The target was an antiterminator Q family protein from Gilliamella, possibly a single domain of it.

Target sequence: MQLDKYCYLEVDEPKEEIKQITRVRFEADYDITDVLTRWGNWARKEAYLQRKSFTLFKSEFKDKELLNNDDGITIDSVIAELGKMKSKKAKNEYQILKLYYFGKVNMVDNNLMIMPQSLRSIAKMMNIGATEVRAIKNSAESCIVGMLSMLTMLTGKELELLKNINLLK

Starting binder sequence: DDELARIEAALDALEEEIDDADTVEDLVVLIRQLRKLLKKIKKRAEAVDSSDSSSSSSRRVEPLLRRAAIHLGAAYFRLQRAAD

The two are predicted to dock like this:
Amino acid sequence: MQLDKYCYLEVDEPKEEIKQITRVRFEADYDITDVLTRWGNWARKEAYLQRKSFTLFKSEFKDKELLNNDDGITIDSVIAELGKMKSKKAKNEYQILKLYYFGKVNMVDNNLMIMPQSLRSIAKMMNIGATEVRAIKNSAESCIVGMLSMLTMLTGKELELLKNINLLK
Amino acid sequence: DDELARIEAALDALEEEIDDADTVEDLVVLIRQLRKLLKKIKKRAEAVDSSDSSSSSSRRVEPLLRRAAIHLGAAYFRLQRAAD
Repeated sequence: MQLDKYCYLEVDEPKEEIKQITRVRFEADYDITDVLTRWGNWARKEAYLQRKSFTLFKSEFKDKELLNNDDGITIDSVIAELGKMKSKKAKNEYQILKLYYFGKVNMVDNNLMIMPQSLRSIAKMMNIGATEVRAIKNSAESCIVGMLSMLTMLTGKELELLKNINLLK
Repeated sequence: DDELARIEAALDALEEEIDDADTVEDLVVLIRQLRKLLKKIKKRAEAVDSSDSSSSSSRRVEPLLRRAAIHLGAAYFRLQRAAD
């Protein structure tokens, strides 16, 4: 069953509502890792522009890998909601998504660069196993898919990126 | 407005409970509560539009609606994963 408007609209019979809730399934027909990679690229570009001193970093971005600002803002707002959650699980999910797709600030040859981190590097930084890092990353990605799907259902507006999914390479 | 503040507080609490939930049974209960809260937010949003009275109320309702929708989507995904 695809996600439909019943996911947020009521059914007054409690037993029927429980059946609806447990039957909800949605599938992304897109690769969430591609979406989040593009978000990371967009977010780094925005960070570099705010500093205005890092013209070297602009050459890292190719036109066909850039989100438009509306898509970037939408995805960023969804990730921000994950980052506001207070459980250790959610904090780890947010931190791993940020480190993997956005990165951390490093000094390279006297230049500040934001560098995405490998799963091994994240495991070392967070003092948890690499298998656990991957599991948390997968959980975080699934949460983002759910958040984006429901937001699309509510607003009726799909990301522009997804309208041209066949052109993503 | 006291109603919006109560809605916001309820949403804050639900987000934390869903965040900590591990079982299908717990997630189903919390999703039902979140769906009810979303319904209240949508009803309030419709009332604000009808009144034509305050951009301040409109500024508070739309973010709550987005938050509730976003977290409902996350909760459904967690439920799906827990059931598998």

All structures and binding outcomes described here were computed, not measured.

## Trial 1: R35, R67, Y76

Modeling suggested that, upon R35->M, R67->K and Y76->I, the binder lost affinity. On helix 2, M35 touched target L9 but could not replace arginine's salt bridge to target E17. On helix 3, K67 left target E81, and I76 only grazed the hydrophobic patch that tyrosine had covered. The binder shifted, and the starting design remained the incumbent.

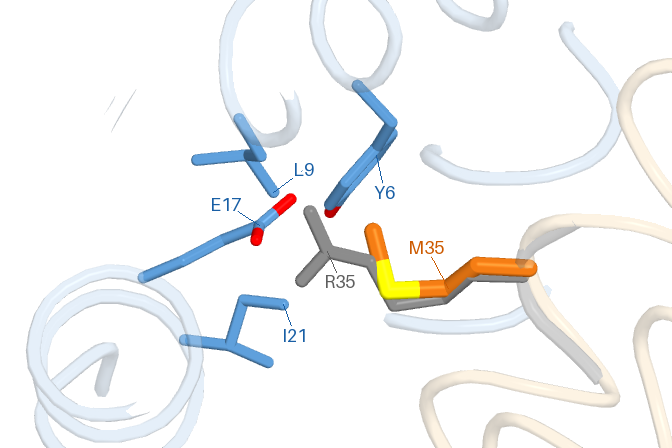
R35->M near target Y6, L9, E17 and I21, with the old binder overlaid on the new pose (old side chain gray, new orange, target residues blue). Throughout, dashed lines are the polar contacts of just the one model drawn; the description keeps to bonds found in a majority of the models.

## Trial 2: L38, K39, E62

I'd call L38->F, K39->R and E62->Q a large winner for predicted binding. On helix 2, leucine had scarcely reached target Y8, whereas the larger F38 lay against Y8 and L154. Unlike the unengaged lysine, R39 hydrogen-bonded to the target's Y8 backbone and touched E10. Position 62 made no lasting contact either way. The helix 2 contacts probably explained the gain, and all three mutations entered the incumbent.

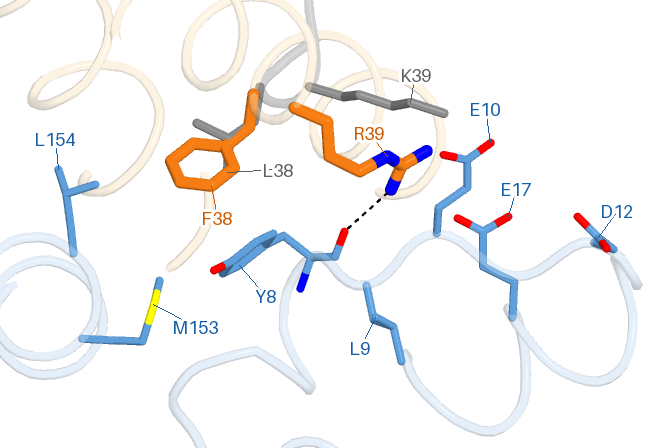
K39->R and L38->F near target Y8, E10 and L154.

## Trial 3: R32, A69

With R32->H and A69->N, the predicted interaction suffered. On helix 2, H32 traded a salt bridge with target E17 for a hydrogen bond and lost target I21. On helix 3, N69 kept alanine's contact with target L154 and added hydrogen bonds to Y8 and the M150 backbone, which may not have repaid the cost of burying an amide. The incumbent stayed.

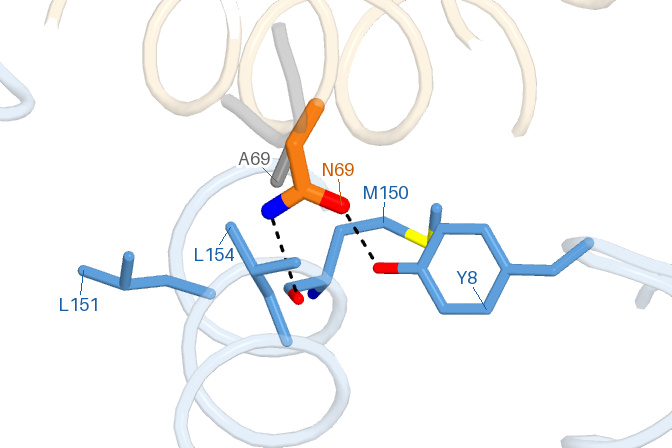
A69->N near target Y8, M150 and L154.

## Trial 4: R66, Q80

Modeling suggested that, upon R66->E and Q80->N, the binder gained considerable affinity. Both lay on helix 3. Reversing the charge at 66 exchanged a hydrogen bond to target S77 for a salt bridge with K157, while preserving contact with L151. Glutamine had merely rested against target R25; the shorter N80 hydrogen-bonded to it and to the V24 backbone. Either could have driven the gain, and both joined the incumbent.

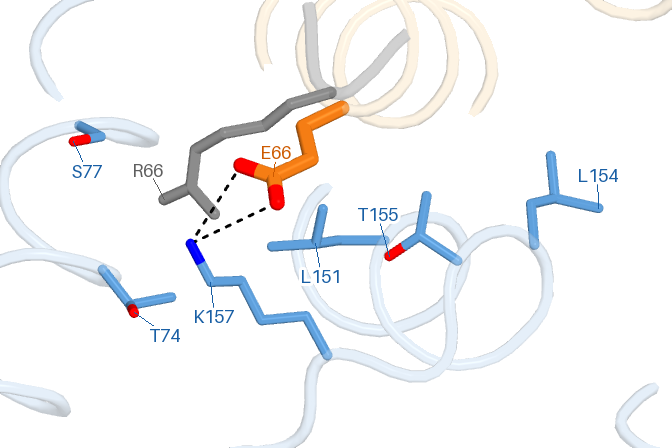
R66->E near target S77, L151 and K157.

## Trial 5: R32, L65, H71

I'd call R32->N, L65->F and H71->Y a loser for predicted binding. Short, neutral N32 gave up the salt bridge to target E17. On helix 3, F65 touched target T155 as leucine had, while Y71 exchanged a hydrogen bond with target E81 for contact with M85. The missing polar contacts plausibly mattered, and the incumbent was kept.

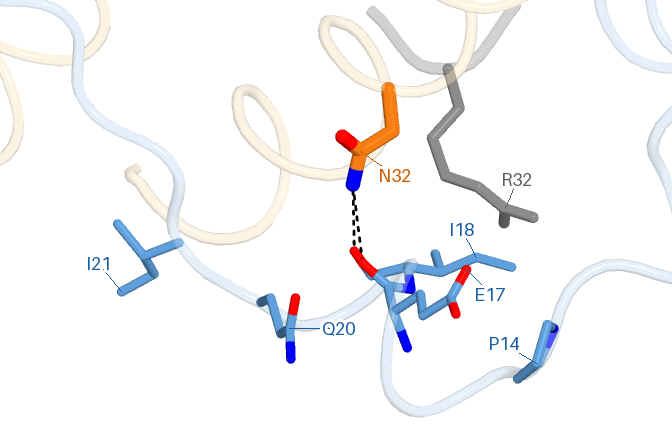
R32->N near target E17, I18 and I21.

## Trial 6: E16, L79

The predicted interaction was essentially unaffected by E16->F and L79->S. Position 16, on helix 1, had no persistent partner before or after. On helix 3, small, polar S79 largely lost leucine's contact with target I21, but binder V28 moved against that residue, perhaps compensating. Neither mutation was adopted.

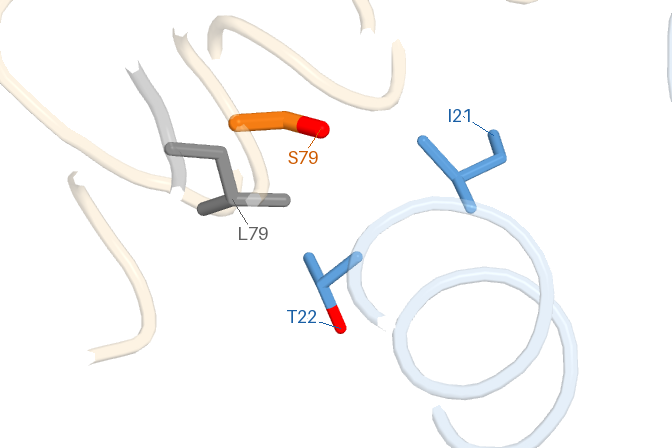
L79->S near target I21 and T22.

## Trial 7: I70, Y76

Modeling suggested that, upon I70->F and Y76->R, the binder lost much of its affinity. I70 had nestled among target V78, E81, M147 and L151, and Y76 among I21, V24, F26 and M150. The variant could not be placed reliably, so crowding at 70 and an unwelcome charge at 76 were only possible explanations. The incumbent stood.

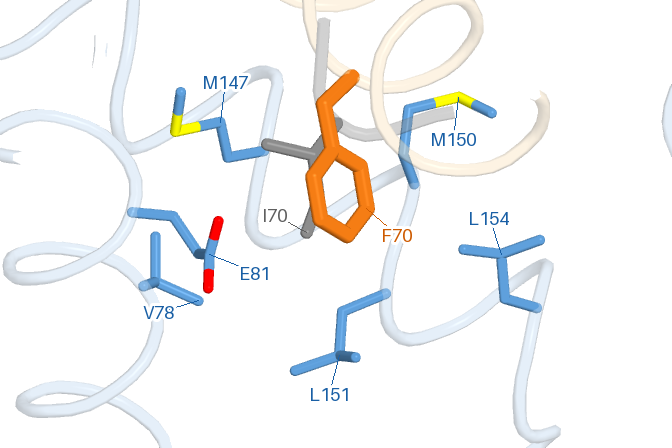
I70->F near target V78, E81, M147 and L151.

## Trial 8: R32, L65, L72

I'd call R32->Y, L65->Y and L72->W a heavy loser for predicted binding. Y32 touched target E17 but could not form a salt bridge. Y65 added a hydrogen bond to the target's L154 backbone, and W72, on helix 3, pressed against target M150 and L154, which leucine had only brushed. The added bulk may have disturbed helix 2, where binder R35 and F38 lost contacts. The variant was dropped.

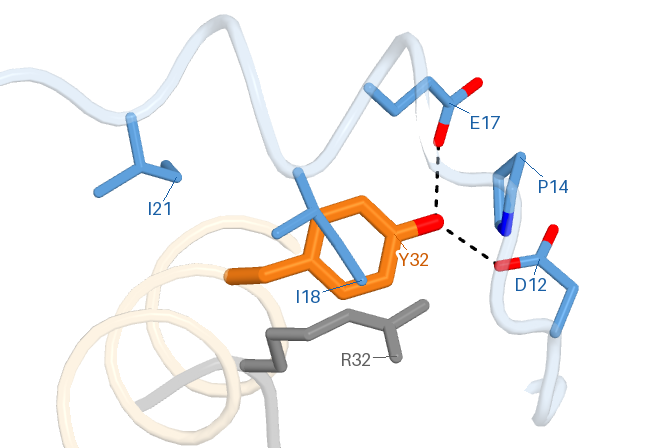
R32->Y near target E17 and I21.

## Trial 9: L65, E66

With L65->D and E66->D, the predicted interaction suffered badly. D65 nearly lost contact with target T155, although D66 retained the salt bridge to target K157. The binder shifted, pulling D19, on helix 1, from target M85 and K86. Replacing a hydrophobic side chain with a charge at 65 seemed the likelier cause, but was not tested alone. The incumbent remained.

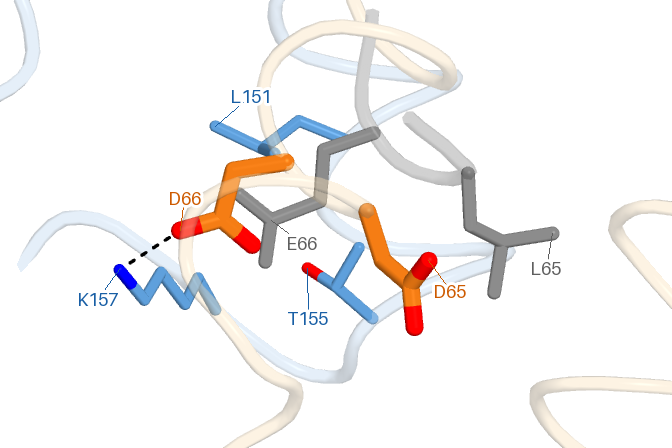
E66->D and L65->D near target L151, T155 and K157.

## Trial 10: F38, F77

Modeling suggested that, upon F38->I and F77->H, the binder retained its affinity. I38 kept target L154 but lost L9. On helix 3, H77 preserved phenylalanine's contacts with target S139, S142 and C143 and added hydrogen bonds to S139, so this serine-lined surface apparently accepted a polar ring. The incumbent was unchanged.

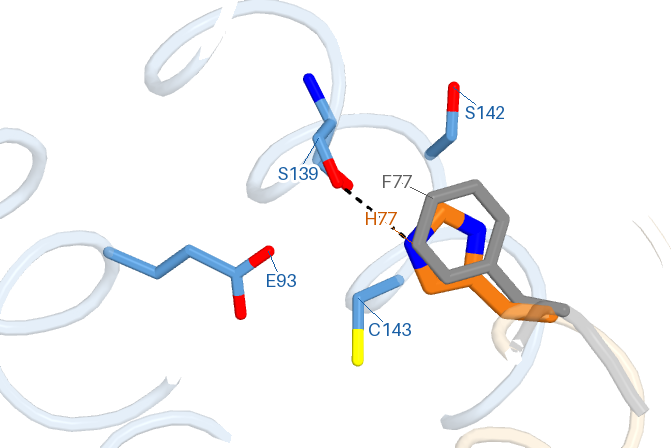
F77->H near target S139, S142 and C143.

## Trial 11: R39, Y76

I'd call R39->K and Y76->R a substantial loser for predicted binding. K39 still touched target L9 but lost its backbone hydrogen bond and the contact with E10. R76 reached target I21 and M150 but not V24 or F26. Both the guanidinium at 39 and the ring at 76 may have been missed, and the incumbent kept them.

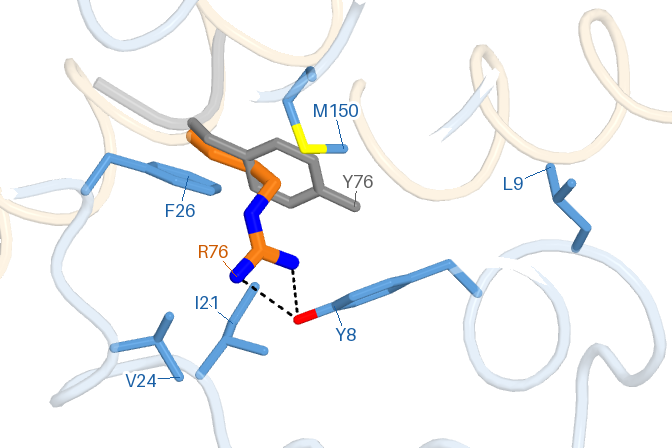
Y76->R near target I21, V24, F26 and M150.

## Trial 12: V28, R81

The predicted interaction was about the same with V28->L and R81->K. On helix 2, L28 left target I18 and skimmed T22. On helix 3, K81 lost arginine's salt bridge to target E93 and hydrogen bond to S139. The binder shifted, however, and its R78 took over the salt bridge, perhaps offsetting the loss. Neither mutation was carried forward.

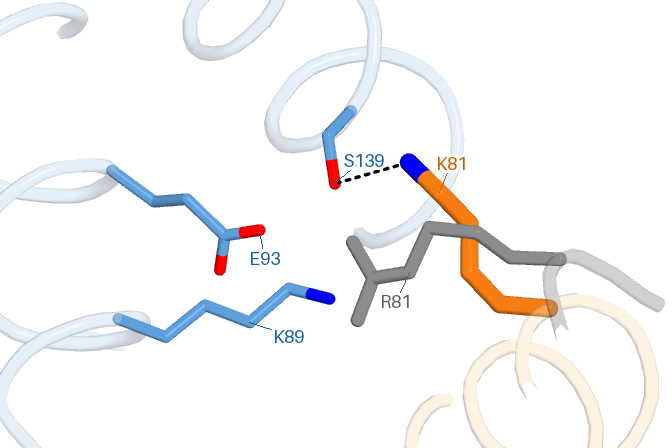
R81->K near target K89, E93 and S139.

## Trial 13: E16, L65, R67

Modeling suggested that, upon E16->D, L65->Y and R67->Q, the binder lost affinity. D16 gained a salt bridge to target K86, Y65 hydrogen-bonded to the target's L154 backbone, and Q67 still touched target E81. These contacts did not explain the decline, though removing a positive charge beside E81 could have contributed. The incumbent held.

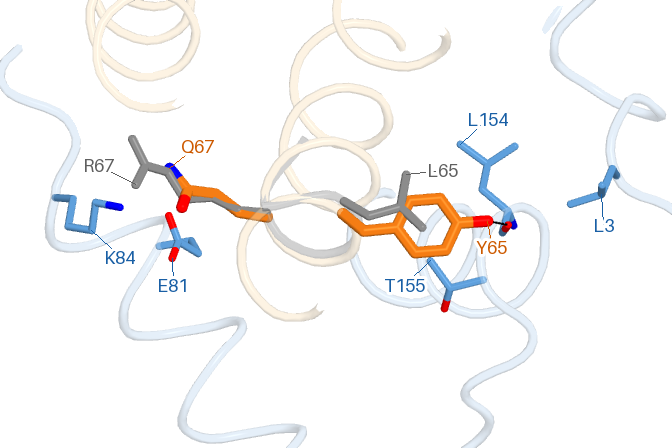
L65->Y and R67->Q near target E81, L154 and T155.

## Trial 14: E16, A69, G73

I'd call E16->N, A69->L and G73->A a major loser for predicted binding. No dependable complex emerged. In the incumbent, E16 was unengaged, A69 met target L154, and G73, on helix 3, lightly faced target F26, G146, M147 and M150. Larger side chains at 69 and 73 may have prevented the helix from settling close. The variant was discarded.

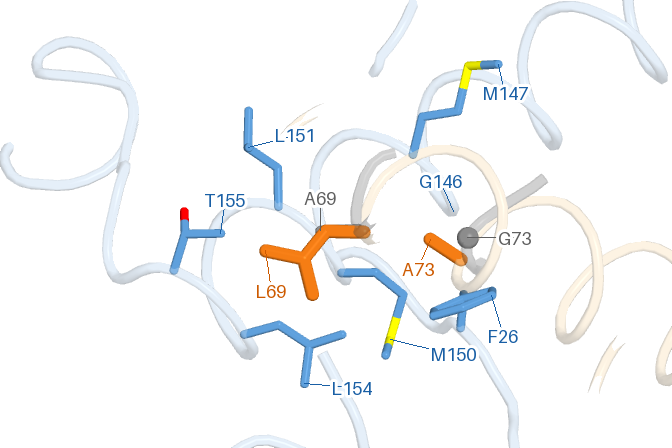
A69->L and G73->A near target G146, M147, M150 and L154, with the variant overlaid on the incumbent's pose.

## Trial 15: E66, I70

With E66->A and I70->A, the predicted interaction suffered greatly. A66 lost target L151 and the salt bridge to K157, while A70 retained only M147 from isoleucine's pocket. The binder shifted, probably because both a charge pair and hydrophobic filling were gone. The incumbent was retained.

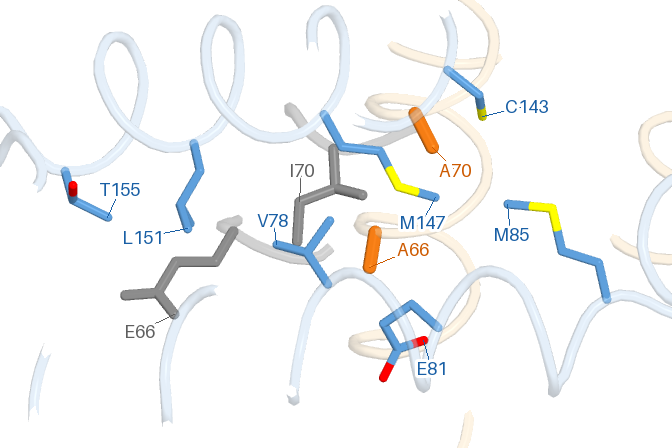
I70->A and E66->A near target V78, E81, M147 and L151.

## Trial 16: I31, Y76, F77

Modeling suggested that, upon I31->R, Y76->F and F77->G, the binder lost a great deal of affinity. On helix 2, R31 abandoned isoleucine's contact with target I21. F76 kept only target F26, and G77, lacking a side chain, hardly met target S142 and C143. The binder shifted, so the loss could not be pinned on tyrosine's missing hydroxyl. The incumbent stayed.

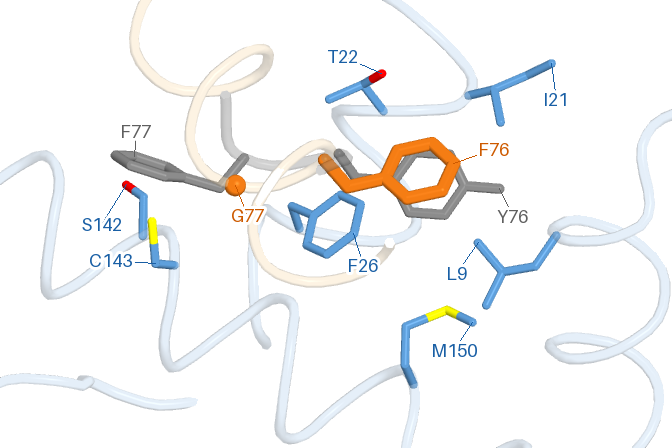
Y76->F and F77->G near target I21, F26, S142 and C143.

## What the predictions favored

The best design came from trial 4 and carried L38->F, K39->R, E62->Q, R66->E and Q80->N. It was predicted to bind far better than the start, with a confidently modeled interface.

Final binder sequence: DDELARIEAALDALEEEIDDADTVEDLVVLIRQLRKLFRKIKKRAEAVDSSDSSSSSSRRVQPLLERAAIHLGAAYFRLNRAAD

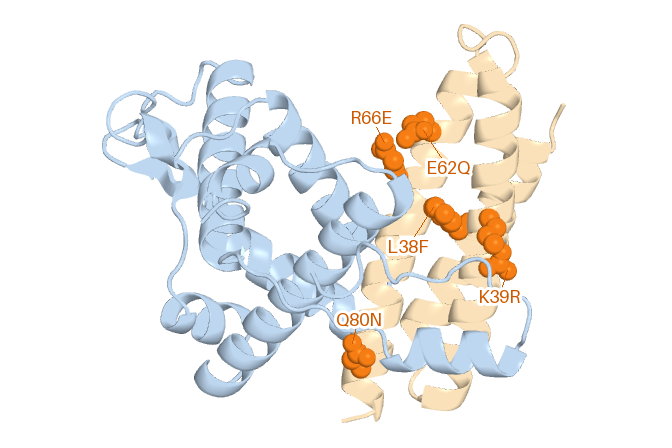
The final complex, with the target pale blue, the binder pale orange and side chains that differ from the start as orange spheres.

Because mutations came in groups, individual preferences remained inferences. Along helix 3, the predictions favored isoleucine at 70 against target V78, M147 and L151, tyrosine at 76 against I21, V24, F26 and M150, and small residues at 69 and 73. Position 65 fared best as leucine, and 77 accepted phenylalanine or histidine. Favored polar partners were binder E66 for target K157, N80 for V24 and R25, and R67 and H71 for E81.

Along helix 2, they favored phenylalanine or isoleucine at 38 against target L154, arginine at 39 for the backbone around Y8 and L9, and arginines at 32 and 35 near E17. Positions 16, 28, 79 and 81 tolerated some change.

The predictions argued against putting charge on hydrophobic contacts, stripping side chains from 70 or 77, and adding bulk from 69 to 73. Extra hydrogen bonds alone did not guarantee better predicted binding.